Fitting a nanobody to a cyclophilin-like protein

The site on this target mixes aromatic and aliphatic side chains with polar groups and exposed backbone. A binder has to cover the greasy parts while offering hydrogen bonds to any polar groups it takes away from water. The target is a cyclophilin TM1367-like domain-containing protein from an unclassified Desulfotomaculum, and the sequence may represent just one domain.

Target sequence: MKIIIESGASSWQATINQTPTGQLIFEALPFKCTANRWGKEIYFIIPVAADLEPGSTNVVSKGDLGYWPTGNAFCIFFGATPISEGNKIVAASAVNIFGSIAGDLESLDQVADGDEIYVKKA

Starting nanobody: QVQLQESGGGLVQPGGSLRLSCAASGSILSDSILGWYRQAPGKQREPVAISLGEGKPNYAEPVKGRFTISRDNAQNKVYLQMNSLKPEDTAVYYCWLLDLDPQGESWGQGTQVTVSS

Folding the sequences together gives this model.
């Protein structure tokens, strides 16, 4: 399932996988939210509730889209968070990996606290 | 484990304001994640505000621009200022704290907010 993530003049394509969380998020699109930063993570609360799934993890990879059930948050991981160790990217607690973002991950660094973010079906 | 206790709920007219307070039994660490959640009758508990350390808080869209989370580390308190209240804001409001090392989650027992004309 393909989606577009937009902020300002920039856009990124992403793919949502076929997990239960991925299906719930895709069906709830579009989102207009205010993004926040946590190191090299962008996150925002969404109107989707989902429980942790088999395969949830707190150690993620660059480009992962994670859903954080604790905060009902859509998370975009593109580098180290404040609690990451060595070359691992560590989320605050376990997340459901529901997709991946494509393209130039370094350009995500231009998204700042308080920037508007749009997520829609491609 | 930190214990949390909310106060400041009550009955208010639409358009009114309330300030919720959450007292913590121990120190709130600077890197702790803080939040306010709400649960309306028959609905799942949902976050309304989340604060991760030094950045701006993140707010759920229905409350953005109306609610403000803040902390007072000297008094070990967390606040939720709620302005321009609507009937749809009627819920039990819970304070929440997540410590990251060692990881520990704490919830308050809740305070009722009722917005009714």
């Amino acid at each position: 399932m393909k989606i577009i993530i937009e902020s300002g003049a920039s856009s990124w394509q992403a793919t949502i996988n076929q997990t239960p969380t991925g299906q719930l998020i895709f069906e709830a699109l579009p989102f207009k939210c205010t993004a926040n930063r946590w190191g090299k993570e962008i996150y925002f609360i969404i109107p989707v509730a989902a429980d942790l799934e088999p395969g949830s993890t707190n150690v993620v990879s660059k480009g992962d889209l994670g859903y954080w059930p604790t905060g009902n948050a859509f998370c975009i991981f593109f580098g180290a968070t404040p609690i990451s160790e060595g070359n691992k990217i560590v989320a605050a607690s376990a997340v459901n990996i529901f997709g991946s973002i494509a393209g130039d991950l370094e350009s995500l660094d231009q998204v700042a606290d308080g920037d508007e973010i749009y997520v829609k079906k491609a | 484990q930190v214990q949390l206790q909310e106060s400041g709920g009550g009955l208010v007219q639409p358009g009114g304001s309330l300030r919720l307070s959450c007292a913590a039994s121990g120190s709130i660490l600077s890197d702790s994640i803080l939040g306010w959640y709400r649960q309306a009758p028959g609905k799942q508990r949902e976050p309304v505000a989340i604060s991760l350390g030094e950045g701006k808080p993140n707010y759920a869209e229905p409350v953005k621009g109306r609610f403000t989370i803040s902390r007072d580390n000297a008094q070990n308190k967390v606040y939720l200022q709620m302005n321009s209240l609507k009937p749809e804001d009627t819920a039990v409001y819970y304070c929440w704290l997540l410590d990251l090392d060692p990881q520990g989650e704490s919830w308050g027992q809740g305070t009722q907010v009722t917005v009714s004309s």

All structures and binding effects here come from a computer model, and none is measured. Residues are numbered sequentially along each chain, not by an antibody scheme. Each step makes several swaps in the nanobody and is compared with the baseline, the best design so far, so an outcome belongs to the swaps as a group.

What happens when Leu52 goes to Val, Gly55 to Asp and Lys56 to Arg? Predicted affinity decreases. In the baseline, these CDR2 residues face two kinds of surface: Leu52 rests against the target's Trp38 and Tyr43, Gly55 grazes its Asp113, and the Lys56 backbone hydrogen-bonds to its Asn36 and Asp113. The variant has no reliable placement, so its contacts are unknown. Valine may fall short of the rings, and the new aspartate may repel Asp113.

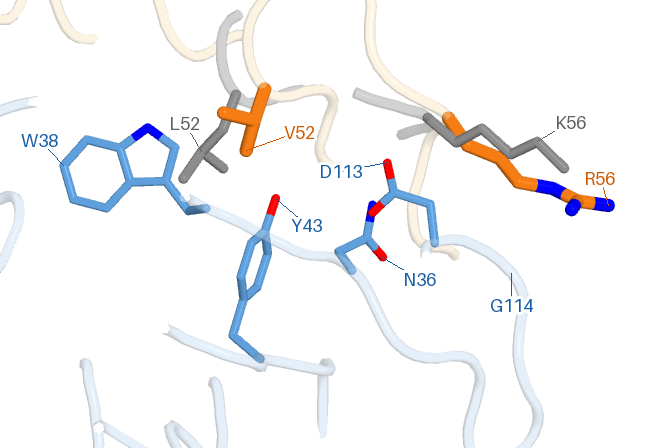
Lys56 to Arg and Leu52 to Val near the target's Asn36, Trp38, Tyr43 and Asp113, with old side chains gray, new ones orange and target residues blue. The close-ups each come from a single predicted structure, whose polar contacts are dashed; the text counts only contacts that most of the models share.

How does the design respond to Ile33 to Met, Leu52 to Phe and Pro57 to Ile? Predicted affinity decreases sharply, and the model cannot settle on a complex. Ile33, in CDR1, normally lies against the target's Trp68, while Pro57 only brushes its Asn36. All the replacements are hydrophobic, so the trouble may be shape, or the loss of proline's restraint on the backbone.

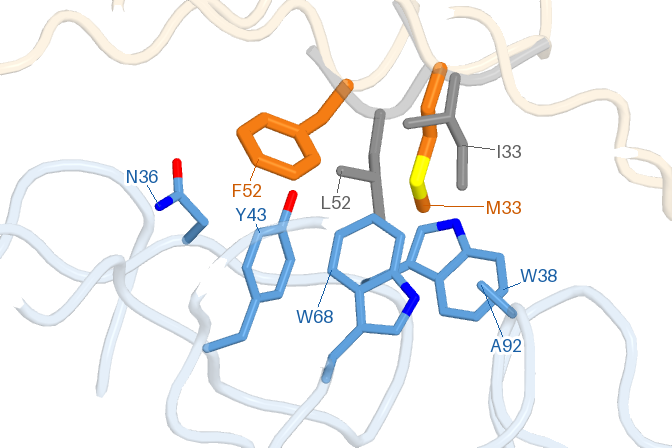
Ile33 to Met and Leu52 to Phe beside the target's Trp38, Tyr43 and Trp68.

What comes of Ile50 to Thr, Leu52 to Val and Lys56 to Leu? There is a large decrease in predicted affinity, with no dependable binding geometry. The baseline's Ile50, in CDR2, covers the target's Ile45, Trp68 and Gly71. Threonine brings a hydroxyl to that nonpolar patch, and shortening positions 50 and 52 together probably leaves it poorly filled.

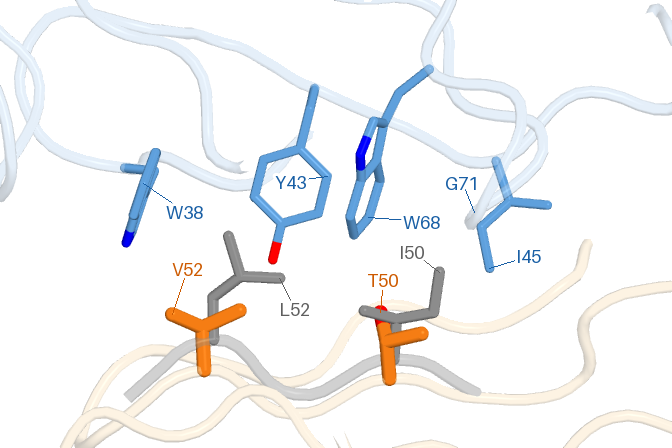
Ile50 to Thr and Leu52 to Val, overlaid on the baseline pose, with the target's Trp38, Tyr43, Ile45 and Trp68.

What if Leu52 becomes Thr, Asn58 becomes His and Gln103 becomes Gly? Predicted affinity decreases steeply, and the docking is uncertain. Asn58, in CDR2, normally hydrogen-bonds to the target's Asn36 and the backbone of its Thr34 and Ile45, while nestling against its Tyr43 and Phe44. A histidine ring is unlikely to reproduce the geometry of that small amide. Glycine may also forfeit the bond from Gln103, in CDR3, to the backbone of the target's Ala92.

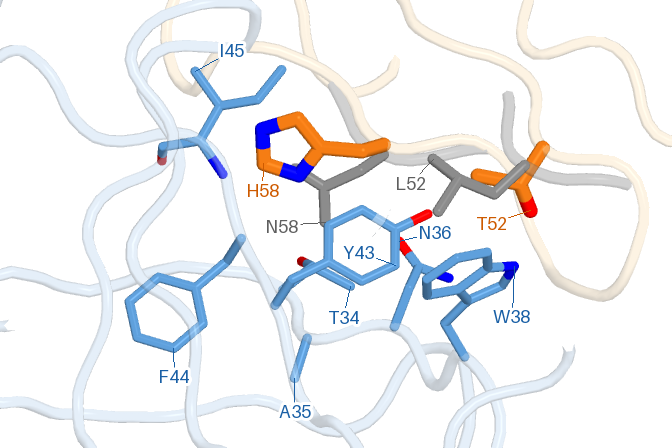
Asn58 to His and Leu52 to Thr, overlaid on the baseline pose, among the target's Thr34, Asn36, Trp38, Tyr43 and Ile45.

Where do Ile33 to Val, Leu52 to Arg and Lys56 to Ala lead? They bring a large decrease in predicted affinity, and no trustworthy complex emerges. Valine offers less surface to the target's Trp68. Arginine can stack on aromatic rings, but its charge may be costly to bury where leucine meets the target's Trp38 and Tyr43.

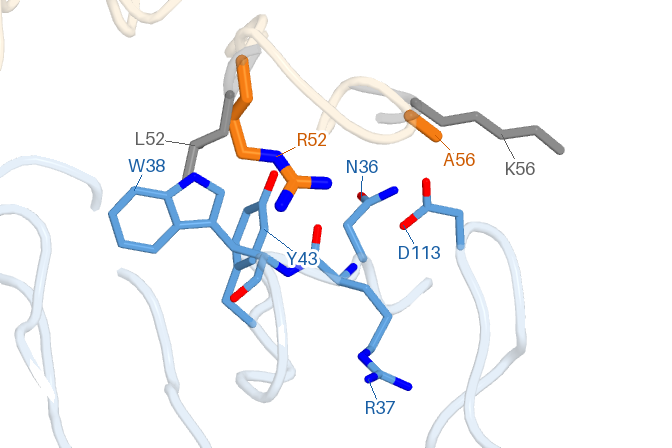
Leu52 to Arg and Lys56 to Ala, overlaid on the baseline pose, near the target's Asn36, Trp38, Tyr43 and Asp113.

What is the effect of Leu52 to Ala, Tyr59 to Phe and Leu100 to Asn? Predicted affinity decreases greatly, leaving the binder's position unresolved. Tyr59 hardly reaches the target's Ile45, but Leu100, in CDR3, sits against its Trp38 and Ala92. Both leucines touch that tryptophan in the baseline, so shrinking one and making the other polar plausibly strips away its hydrophobic cover.

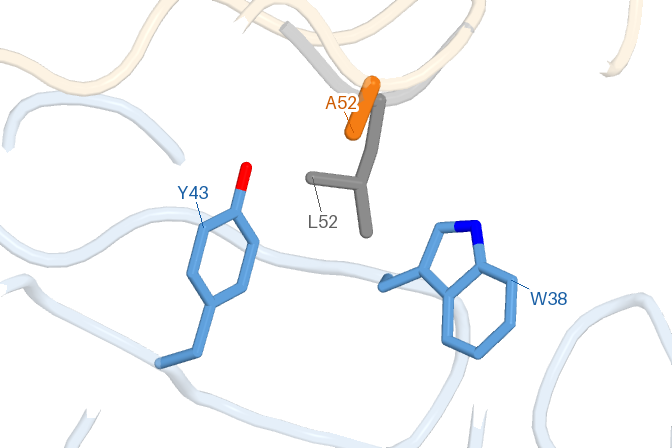
Leu52 to Ala, overlaid on the baseline pose, next to the target's Trp38 and Tyr43.

How do Leu52 to Met, Gly55 to His and Lys56 to Ser fare? Predicted affinity increases. Met52 keeps leucine's contact with the target's Trp38 and Tyr43, as suits a flexible nonpolar chain. Ser56 preserves the backbone bonds to the target's Asn36 and Asp113, so these do not require lysine. Where glycine made only glancing contact, His55 leans on the target's Arg37 and Asp113, hydrogen-bonding to Asp113 and to the Arg37 backbone. Those additions may explain the gain, though no swap is tested alone. All three carry forward into the new baseline.

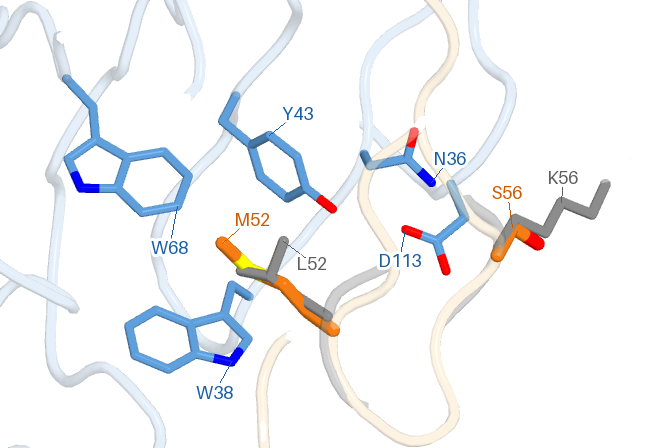
Lys56 to Ser and Leu52 to Met with the target's Asn36, Trp38, Tyr43, Trp68 and Asp113.

What follows from Tyr59 to Trp, Trp96 to Met and Glu105 to Gln? Predicted affinity increases greatly. Position 59 still only skims the target's Ile45, and position 105 its Thr70. In CDR3, Trp96 lay against the target's Trp68 and Thr70, whereas Met96 just grazes Thr70. Elsewhere, binder Asn58 regains contact with the target's Phe44 and binder Leu100 with its Trp38, while His55 lets go of the target's Arg37 and Ser56 draws back from its Asp113.

These contacts do not readily explain so large a gain. A smaller residue at 96 might let the surfaces settle together, or losing a negative charge at 105 might help. The three swaps join the baseline.

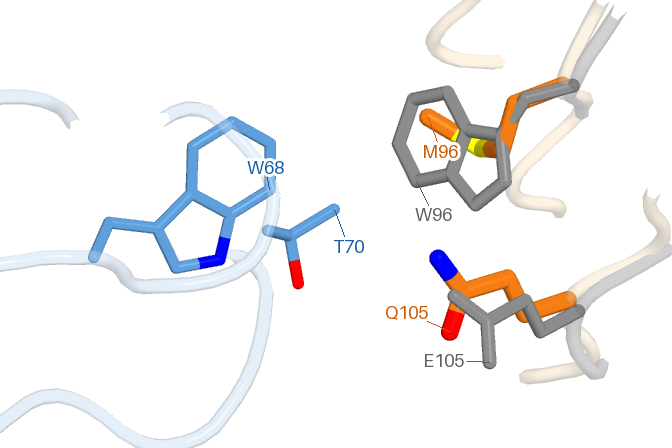
Trp96 to Met and Glu105 to Gln beside the target's Trp68 and Thr70.

What happens with Ser56 to Asn, Leu98 to Arg and Leu100 to Glu? Predicted affinity decreases sharply, and the model finds no convincing fit. Ser56 bonds to the target's Asn36 through its backbone, which asparagine could also do. Leu98, in CDR3, lightly touches the target's Trp68 and Ser93, while Leu100 now lies among its Trp38, Ile83 and Ala92. Putting charges into these largely nonpolar surroundings seems the likelier problem.

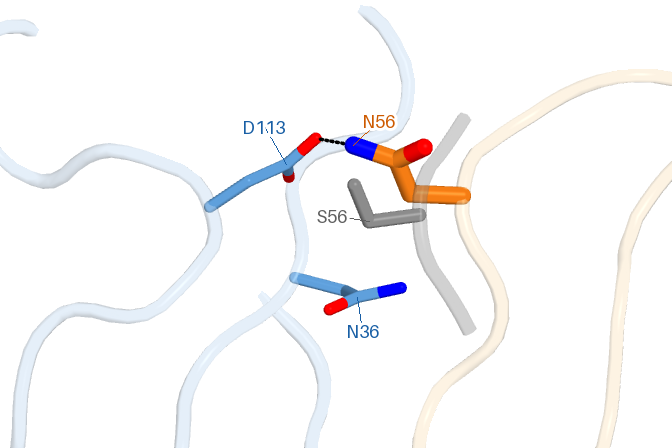
Ser56 to Asn near the target's Asn36 and Asp113.

What about changing Ile50, Leu98 and Leu100 all to Phe? The decrease in predicted affinity is large, and the variant cannot be placed with confidence. Aromatic rings might seem natural partners for the target's Trp68 and Trp38. However, Ile50 and Leu100 already fit against that surface, and broader, rigid side chains may crowd it.

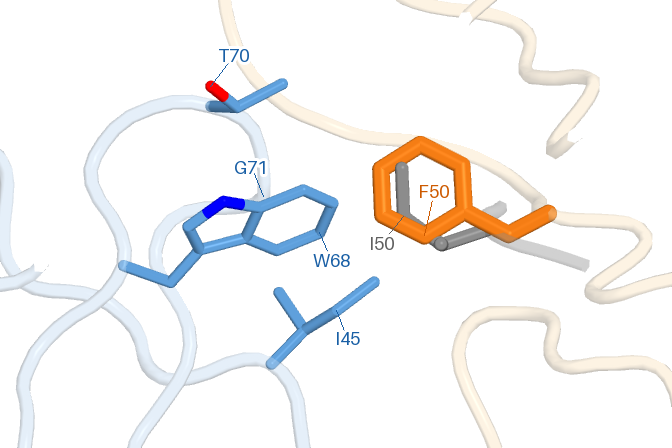
Ile50 to Phe, overlaid on the baseline pose, with the target's Ile45, Trp68, Thr70 and Gly71.

How does the binder take Pro57 to Val, Asn58 to Asp and Leu100 to Ser? Predicted affinity decreases steeply, with no clear bound arrangement. Aspartate has asparagine's shape but is charged and cannot normally donate a side-chain hydrogen bond, which may upset the network with the target's Thr34, Asn36 and Ile45. Serine also offers little to the nonpolar patch that Leu100 covers.

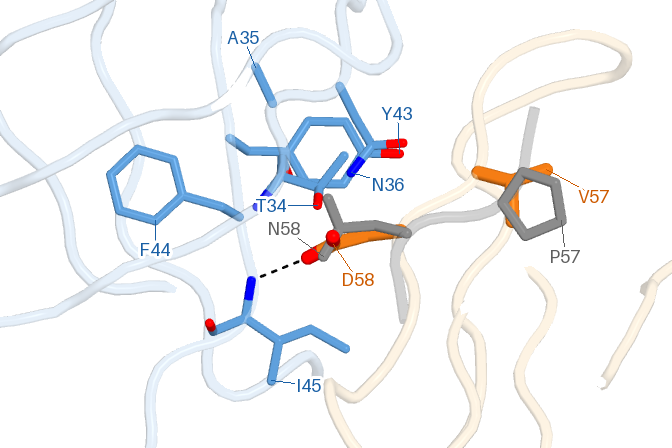
Asn58 to Asp and Pro57 to Val among the target's Thr34, Asn36, Tyr43, Phe44 and Ile45.

What results from Ile50 to Gln, Leu100 to Lys and Gln103 to Asn? Again predicted affinity decreases greatly, and the binding mode is undetermined. Polar tips replace hydrocarbon facing the target's Trp68 and Trp38, where they probably lack partners. The shorter asparagine may also fail to reach the backbone of the target's Ala92.

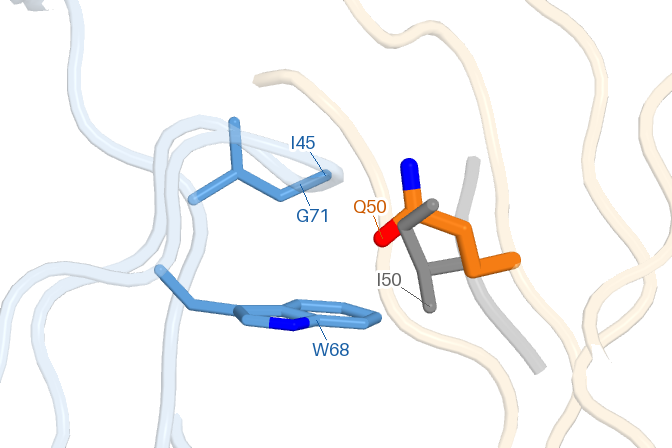
Gln in place of Ile50, overlaid on the baseline pose, facing the target's Ile45, Trp68 and Gly71.

What do Met52 to Val, Asn58 to His and Leu98 to Trp do? They cause a large decrease in predicted affinity, without a reliable structure to inspect. The baseline's Met52 spans the target's Trp38, Tyr43 and Trp68, a reach valine is unlikely to match. Histidine may disturb the bonds at 58, and tryptophan adds bulk near the target's Trp68.

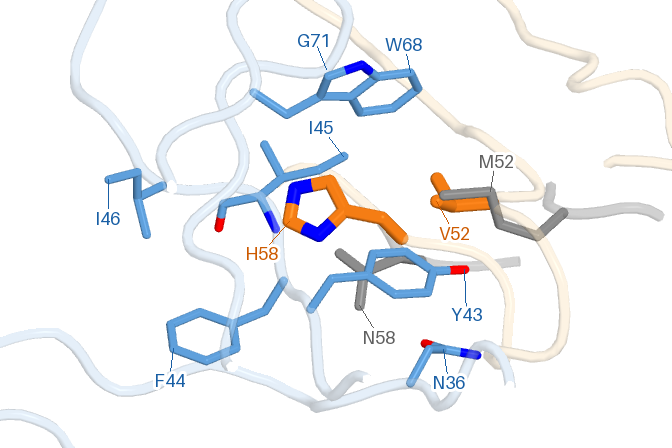
Asn58 to His and Met52 to Val, overlaid on the baseline pose, near the target's Asn36, Tyr43, Ile45 and Trp68.

What if His55 goes to Asp, Asn58 to His and Gln105 to His? Predicted affinity decreases sharply. His58 keeps the hydrogen bond to the target's Asn36 but loses those to the Thr34 and Ile45 backbone, along with the Phe44 contact. Asp55 makes no lasting contact, whereas histidine brushed the target's Trp38 and Asp113. Binder Ile50 slips off the target's Ile45 and Gly71, and Ser56 loses its bond to the target's Asn36. New hydrogen bonds from His105 to the target's Thr70 and from binder Glu61 to its Thr34 apparently cannot make up for a loosened CDR2.

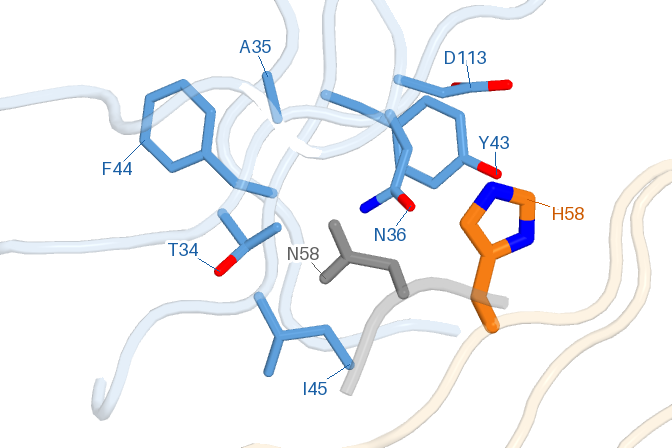
Asn58 to His among the target's Thr34, Asn36, Tyr43, Phe44 and Ile45.

How do Met52 to Phe, His55 to Tyr and Leu98 to Gly turn out? Predicted affinity decreases greatly. Phe52 retains methionine's aromatic partners and adds the target's Ala92, Tyr55 settles against its Trp38, and binder Glu61 gains contact with its Lys32 and Thr34. Meanwhile Gly98 loses leucine's light touch on the target, and binder Gln103 loses its bond to the Ala92 backbone. The contacts explain the size of the drop poorly. Glycine may loosen CDR3, or the larger rings may displace it.

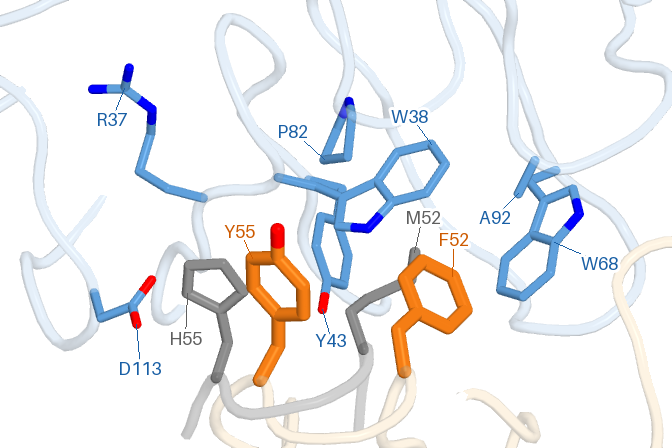
Met52 to Phe and His55 to Tyr with the target's Trp38, Tyr43, Trp68, Ala92 and Asp113.

What is the result of Pro57 to Leu, Asn58 to Leu and Leu100 to Arg? Predicted affinity decreases steeply, and the complex is left uncertain. Leucine's side chain cannot supply the hydrogen bonds that Asn58 makes to the target's Thr34, Asn36 and Ile45, while arginine brings charge to the patch around its Trp38 and Ile83. Both sites probably receive mismatched chemistry.

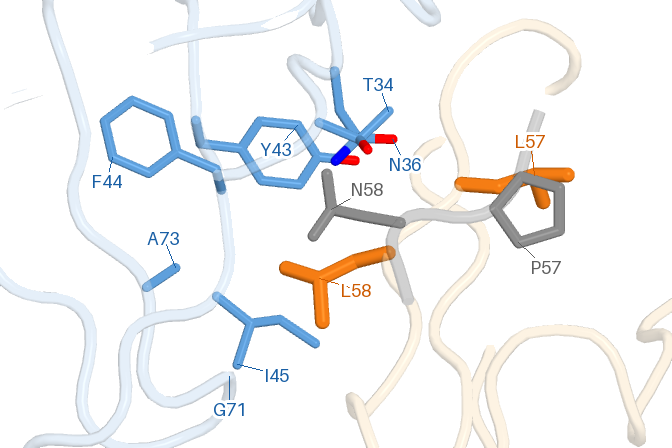
Asn58 to Leu and Pro57 to Leu near the target's Thr34, Asn36, Tyr43, Phe44 and Ile45.

The best design overall comes from the eighth step and carries Leu52 to Met, Gly55 to His, Lys56 to Ser, Tyr59 to Trp, Trp96 to Met and Glu105 to Gln. Its interface is confidently modelled, and its predicted affinity is far above that of the start.

Final nanobody: QVQLQESGGGLVQPGGSLRLSCAASGSILSDSILGWYRQAPGKQREPVAISMGEHSPNWAEPVKGRFTISRDNAQNKVYLQMNSLKPEDTAVYYCMLLDLDPQGQSWGQGTQVTVSS

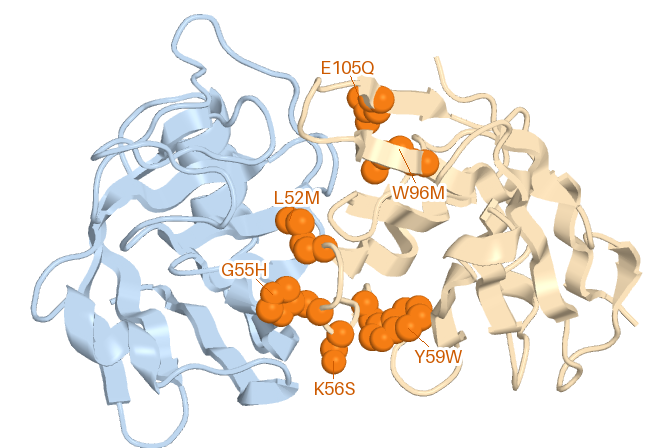
The whole final complex, with the target pale blue, the binder pale orange and the side chains that differ from the start as orange spheres.

For this target, the predictions favor medium-sized, nonaromatic hydrophobic side chains against the aromatic patch. Binder Ile33 and Ile50 cover the target's Trp68, Met52 bridges its Trp38, Tyr43 and Trp68, and Leu100 meets its Trp38, Ile83 and Ala92. They also favor a small neutral amide at 58, where asparagine bonds to the target's Asn36 and nearby backbone. The binder's Ser56 backbone and Gln103 add hydrogen bonds, while its framework residues Tyr37, Pro47, Glu61 and Lys64 support the interface around the target's Thr70, Gly71, Cys33 and Thr34. Trp59, Met96 and Gln105 are favored as a set, despite little direct contact.

The predictions argue against replacing Asn58 or Pro57, putting polar, charged or aromatic side chains at 50, 52 or 100, shortening 52, disturbing Leu98, or placing aspartate at 55 near the target's Asp113. Because the swaps always come in groups, these cautions are inferences, best supported where different replacements repeatedly accompany a loss.